# Recognition of a rice coatomer domain by a minibinder

The target was the MHD domain of coatomer subunit delta-2 from Oryza sativa subsp. japonica. Its site consisted mainly of strands and loops, where prolines and aromatic residues lay among lysines and arginines.

Target sequence: SDPVTVTIEEKLNVTVKRDGGVNNFDVQGTLALQVLNDTDGFIQLQIENQDVPGLSFKTHPNINKDLFNSQQVVGAKDPNRPFPSGQNETPLVKWRIHGMDESSLPLSVNCWPSVSGNETYVNIEYEAAEMFDLHNVVISIPLPALREAPSVRQIDGEWRYDSRNSVLEWSILLIDQSNRSGSMEFVVPPADPSTFFPISIGFSASSTFSDLKVTGIRPLKDGNPPKYSQRARLVTANYQVV

Starting 76-residue minibinder: MEIFAVDISGLSEEQKAELYAYMEENDDPDEIALYIIFDLLFDDDDEENIPVYKSAEKILENSGWGWSADGIELIE

Co-folded model of the target and the binder:
Amino acid sequence: SDPVTVTIEEKLNVTVKRDGGVNNFDVQGTLALQVLNDTDGFIQLQIENQDVPGLSFKTHPNINKDLFNSQQVVGAKDPNRPFPSGQNETPLVKWRIHGMDESSLPLSVNCWPSVSGNETYVNIEYEAAEMFDLHNVVISIPLPALREAPSVRQIDGEWRYDSRNSVLEWSILLIDQSNRSGSMEFVVPPADPSTFFPISIGFSASSTFSDLKVTGIRPLKDGNPPKYSQRARLVTANYQVV
Amino acid sequence: MEIFAVDISGLSEEQKAELYAYMEENDDPDEIALYIIFDLLFDDDDEENIPVYKSAEKILENSGWGWSADGIELIE
């Protein structure tokens, strides 16, 4: 394990209307630092990010704001007090992105319930933006209380019926360039079309909206830069079609 | 046992409600101090002059990076 670990995570909050339009679309990001040994905490982090409209930053009180604002360097106000060492990671920078339009959504899901005779046919489609590869996608559709599992007629992916919670889970392990769109169709007994909402969506990605990254770590004392590892991910915190 | 006073007199009623709600789920004084700074006051341009920021900063300054307080008492 490297003496310095940087964790970058963006949490995505989305609420879209079933008939179109976005009620909420915001991103909240965190850069956190873990340092294993006291001697490795005398460092500064150089960061870079994409110029994203609506992006704003906040830094930990012990971070030099002037240095951050002028040079995009994350460094302590007091260079004689190192970043803390130990098992815990310390959040140093947080950011938010507001005002993104609907075209920036990583995944769009549309659902068309249709009552015909003594059955309800439900067609669902997804379309994914090209800029993200999405991992562990789960689309959860509420169902009426059923005596037996719904009849799944066609699906691009896997499905599971959660009878306890009356939810049909549609799972796709990876959405990439080979499967940017997909569909599912299932049949249940007659139900009000609104029964199938809200649809909950979960996924992660190894890329982020800000593309914020540490590009270098600089020692404050004599010596070589410490080795470091860095990972970034985007995860859904709340993503619904209402 | 070291209990820090957090002066919330300058917060709006909405901000006070948000802080109380967060504290119902989180009782770590250092995490609460970070929440005040990073989340509650995220959009405030002049945060360093607000009493609640100064209170949160004292909690974090005592430990250097936030590992010292045993509790928090909100005051108005």

All structures were computed, and the effect of each change was inferred from those predictions rather than measured. Each mutant was made from, and compared with, the best design so far, called the template. Residues belong to the binder unless assigned to the target.

## 1. I37→V

In the prediction, I37→V seemed favorable to binding. Both side chains, on helix 2, rested against target P61. With the smaller valine, E57 gained a salt bridge to target K77 and L60 reached target H60, so trimming may have let helix 3 settle closer. This mutant became the template.

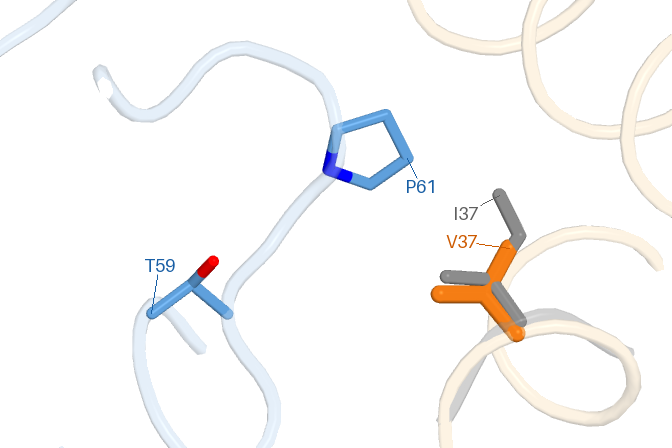
I37→V near target T59 and P61, with the old side chain gray, the new one orange and target residues blue. The close-ups each come from a single predicted structure, whose polar contacts are dashed; the text follows the consensus of the predictions, so the two can differ.

## 2. E61→I

With E61→I, the complex was predicted to form about as readily. This helix 3 position traded a backbone hydrogen bond with target R81 for packing against target N62, perhaps an even exchange. The template stood.

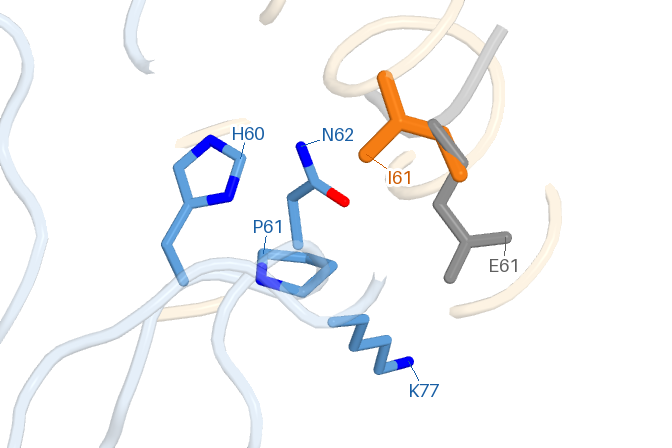
E61→I near target H60, P61, N62 and K77.

## 3. E2→K, L40→V, E61→I, S68→A

Predicted binding after E2→K, L40→V, E61→I and S68→A was about the same. Position 61 repeated its exchange of target R81 for N62, while the other three had no stable target contact before or after. None was retained.

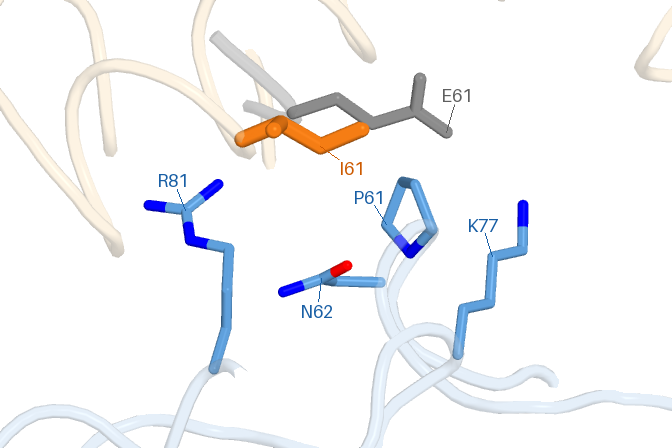
E61→I near target P61, N62, K77 and R81.

## 4. D39→Y, L41→D, E61→Q, W65→F

The mutant with D39→Y, L41→D, E61→Q and W65→F fell far below the template in predicted binding and was discarded. D39 had paired with target R96, and the loop residue W65 had covered a broad target patch including H60, F83, P84 and L92. Either loss could have mattered, but the mutant could not be placed reliably, and no change was isolated.

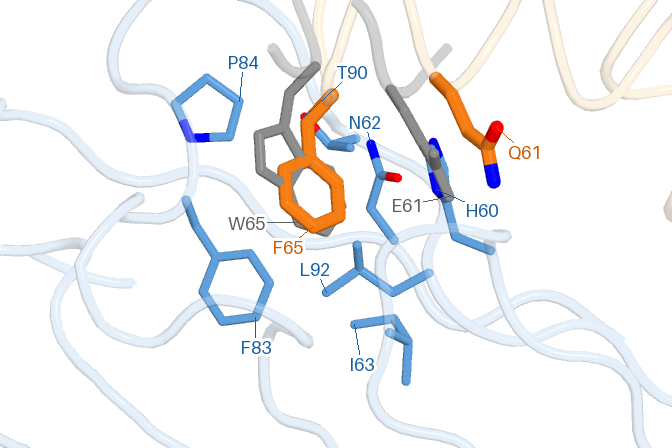
W65→F and E61→Q with target H60, N62, I63, F83, P84, T90 and L92.

## 5. A33→L, I50→H, V52→A, G71→K

Together, A33→L, I50→H, V52→A and G71→K appeared favorable to modelled binding. None of these positions steadily touched the target in either form. F42 gained packing against target K94 and W65 lost it with target T90, which left the improvement unexplained. All four changes entered the template.

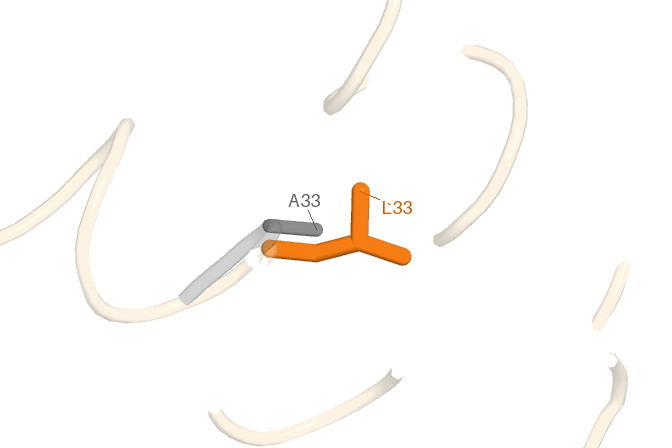
A33→L, with no target residue close enough to draw.

## 6. E61→I

When the new template underwent E61→I, the complex was expected to form less readily. Here the glutamate had a salt bridge to target K77 as well as its bond to target R81. Isoleucine replaced both with packing on target P61, while L34 lost target P91 and D39 lost target R96. The change was dropped.

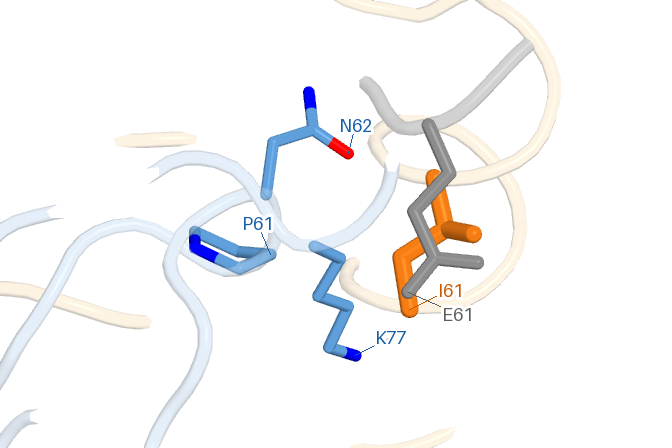
E61→I near target P61, N62 and K77.

## 7. F42→D

Computed binding after F42→D was far weaker. From the loop after helix 2, the phenylalanine had lain across two target strands, touching S56, F57, K58, K94, W95 and R96. Aspartate made no lasting contact, suggesting that this patch, despite its positive charge, favored a ring against its long aliphatic side chains. F42 stayed.

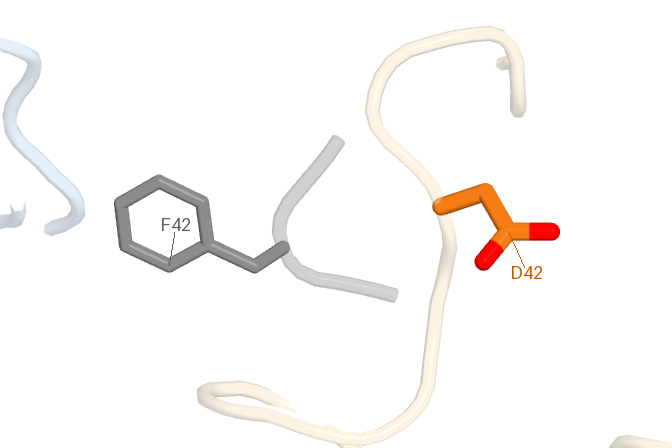
F42→D, with the old binder laid onto the new pose and no target residue close enough to draw.

## 8. M1→E, L34→Y, F42→K, E61→R

The mutant carrying M1→E, L34→Y, F42→K and E61→R greatly underperformed the template in predicted binding and was set aside. No dependable pose emerged. Losing the F42 ring and bringing positive charges toward a basic surface were plausible causes, though inseparable from the other changes.

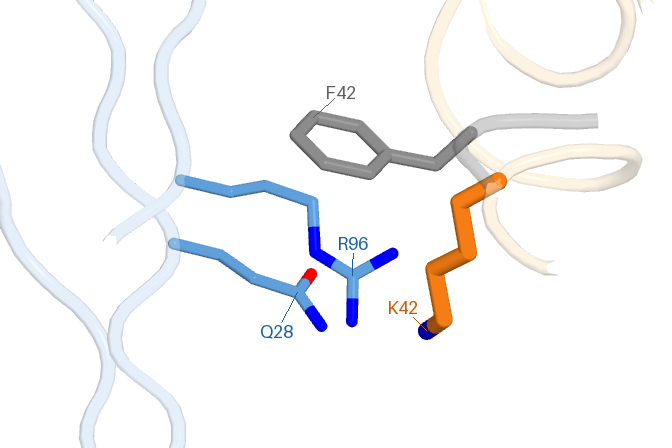
F42→K with target Q28 and R96, the old binder laid onto the new pose.

## 9. E57→L

Placed in the template, E57→L seemed unfavorable to computed binding. Leucine preserved this helix 3 position's packing against target P61 but could not pair with target K77, suggesting that the charge was useful. The salt bridge from D39 to target R96 also disappeared. E57 was kept.

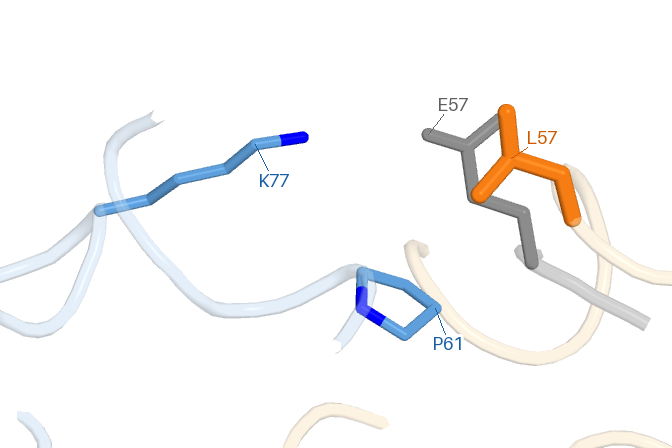
E57→L near target P61 and K77.

## 10. L60→K

After L60→K, the complex was predicted to form less readily. Lysine still lay against target H60 and P61 and even hydrogen-bonded to the histidine. However, E57 lost its packing on target P61 and E61 its salt bridge to target K77, so the charged side chain may have unsettled helix 3. The template retained leucine.

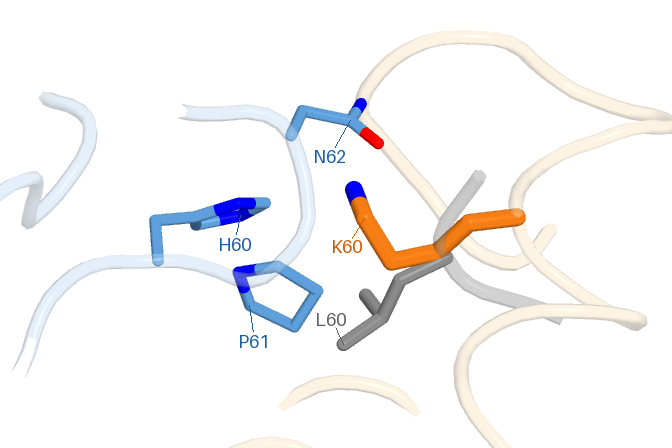
L60→K near target H60, P61 and N62.

## 11. L34→T, D44→R, E47→D, W65→L

Modelled binding after L34→T, D44→R, E47→D and W65→L was much weaker. D47 kept the salt bridge to target K58, and T34 added a hydrogen bond to target H60, but L65 left the tryptophan's broad patch for target R81 alone. The binder shifted, and F42 lost target S56 and F57. Disturbing both aromatic contacts may have been costly, and the mutant was rejected.

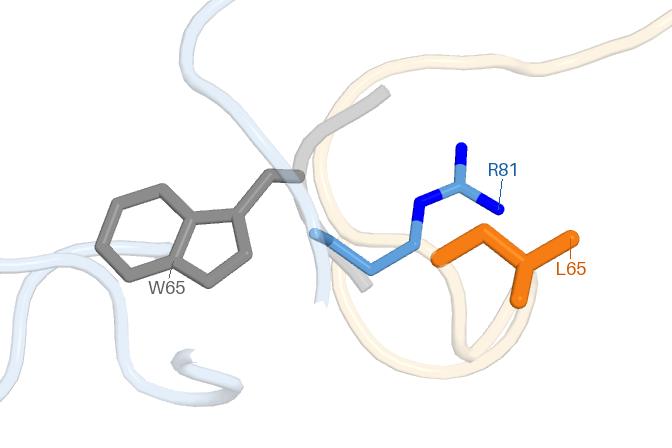
W65→L with target R81, the old binder laid onto the new pose.

## 12. L34→Y, D39→H, F42→K, E47→F

The mutant combining L34→Y, D39→H, F42→K and E47→F trailed the template by a wide margin in predicted binding. It lacked the F42 ring and the acids that had paired with target K58, K94 and R96, which may explain why its placement was uncertain. The template was unchanged.

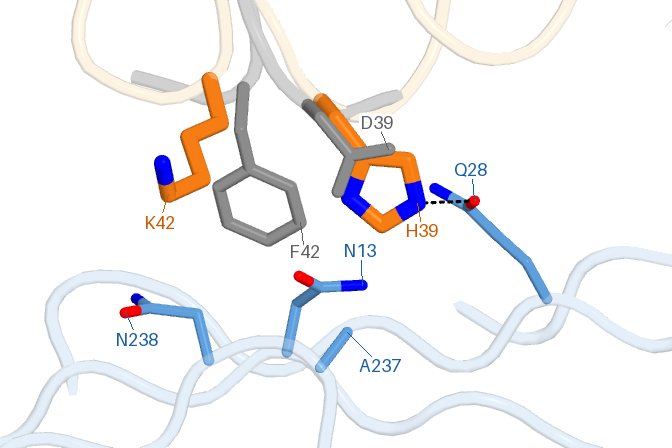
F42→K and D39→H with target N13, Q28, A237 and N238, the old binder laid onto the new pose.

## 13. F42→W

F42→W appeared largely inconsequential for predicted binding. Tryptophan kept the packing against target K58, K94, W95 and R96 and added a backbone hydrogen bond to target K58, but missed target S56 and F57. Another aromatic ring apparently served without advantage, and phenylalanine remained.

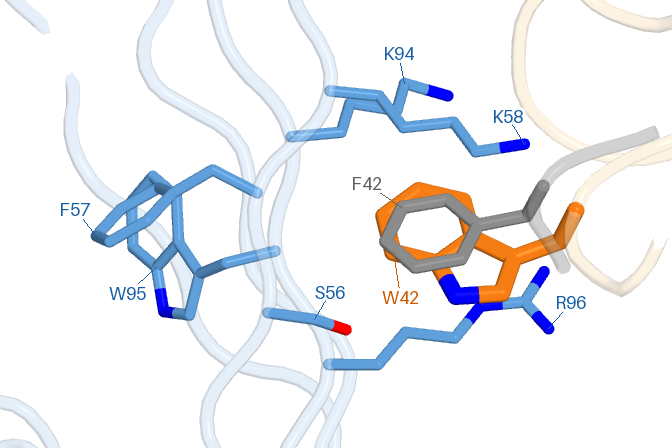
F42→W near target S56, F57, K58, K94, W95 and R96.

## 14. E47→Q, L60→Q, N62→Y, W65→V

With E47→Q, L60→Q, N62→Y and W65→V, the complex was expected to form about as readily. Position 47 lost its salt bridge to target K58, and V65 held none of the tryptophan's contacts. In a shifted pose, Q60 made a backbone hydrogen bond with target R81, E48 met target K65 and Y53 met target P61, possibly compensating. The changes were not adopted.

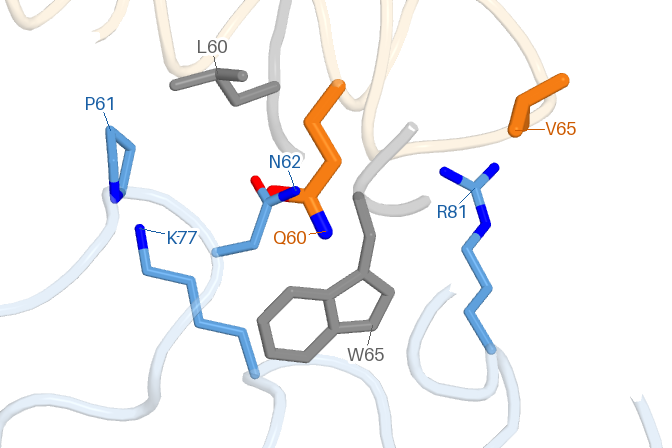
W65→V and L60→Q with target P61, N62, K77 and R81, the old binder laid onto the new pose.

## 15. N62→D

Predicted binding after N62→D was slightly stronger. The asparagine, on helix 3, had only grazed target R81, and aspartate had no persistent contact. Elsewhere, Y53 reached target P61 and W67 reached target P84. Those contacts, or added negative charge near a basic site, may have helped. This mutant became the template.

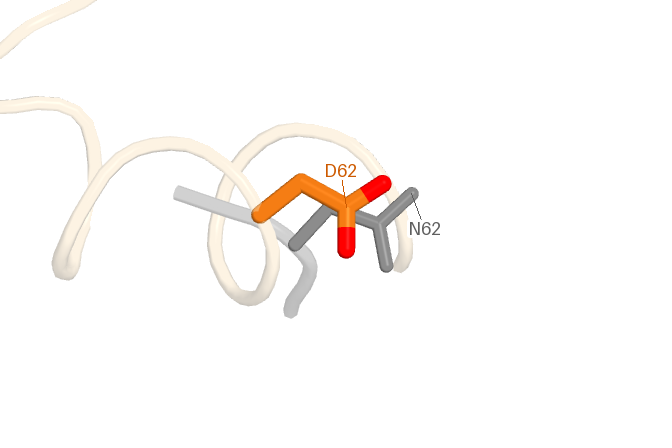
N62→D, with no target residue close enough to draw.

## 16. F42→K, E47→F, E48→D, E61→A

The mutant with F42→K, E47→F, E48→D and E61→A fell far short of the template in computed binding and was discarded. Its pose was unreliable. Lysine again replaced the ring facing target K58, K94 and R96, a likely liability, and the acid at position 47 was also gone.

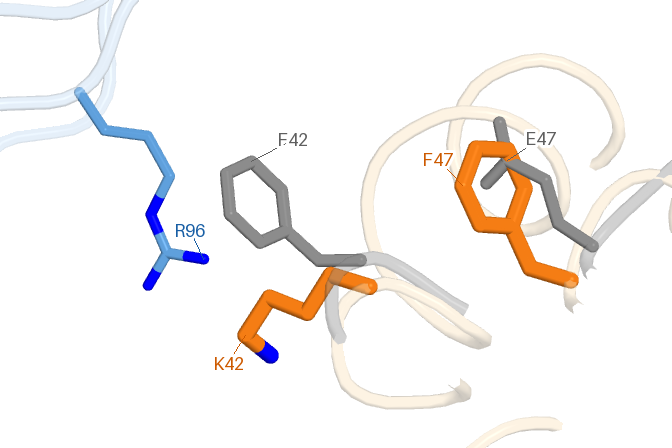
F42→K and E47→F with target R96, the old binder laid onto the new pose.

## 17. E61→I

In this template, E61→I seemed unfavorable to predicted binding and was not kept. E61 had no salt bridge to lose here, only its backbone bond to target R81. As in mutant 6, isoleucine lay on target P61 while L34 and D39 lost target P91 and R96. In the neutral mutants 2 and 3 it had lain on target N62, so its cost may have depended on how the binder was seated.

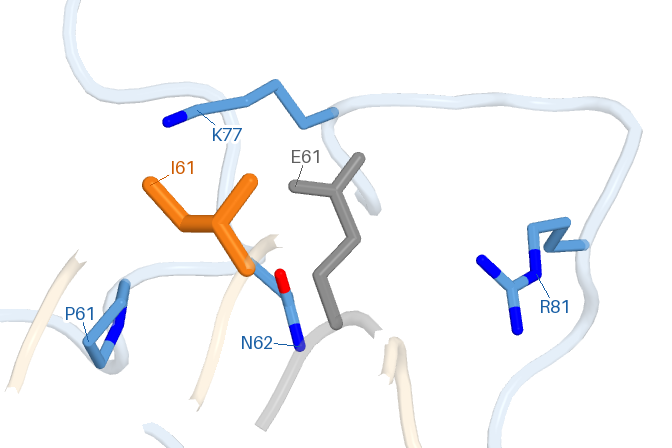
E61→I near target P61, N62, K77 and R81.

## The final design and the target's preferences

The best design was mutant 15, carrying A33→L, I37→V, I50→H, V52→A, N62→D and G71→K. Its predicted binding was far better than that of the starting design, with moderate confidence in the interface.

Final sequence: MEIFAVDISGLSEEQKAELYAYMEENDDPDEILLYIVFDLLFDDDDEENHPAYKSAEKILEDSGWGWSADKIELIE

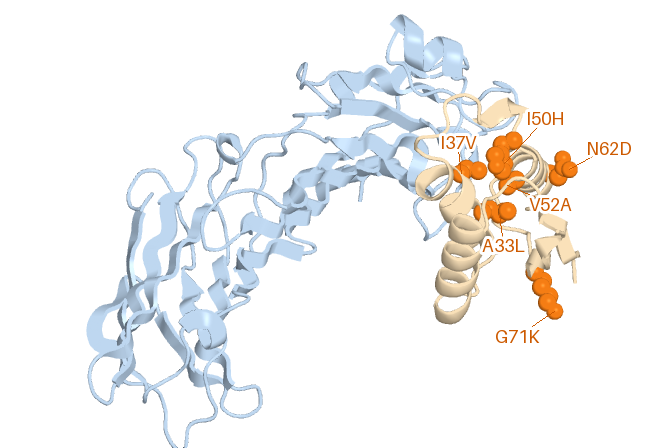
The final complex, with the target pale blue, the binder pale orange and side chains that differ from the start as orange spheres.

The predictions favored an aromatic ring at position 42, across the target's strands, beside the packing supplied by L34 and the untested F38. Around target P61, they preferred valine to isoleucine at 37 and leucine to lysine at 60. W65 covered the target's H60 and P84 patch, although one shifted mutant did about as well without it.

Acids bordered these contacts, with D39 facing target R96, E47 facing target K58, and E57 and E61 near target K77 and R81; only the last two were tested singly. The predictions argued against aliphatic replacements at 57 and 61, lysine at 60 and, most strongly, a charged side chain at 42.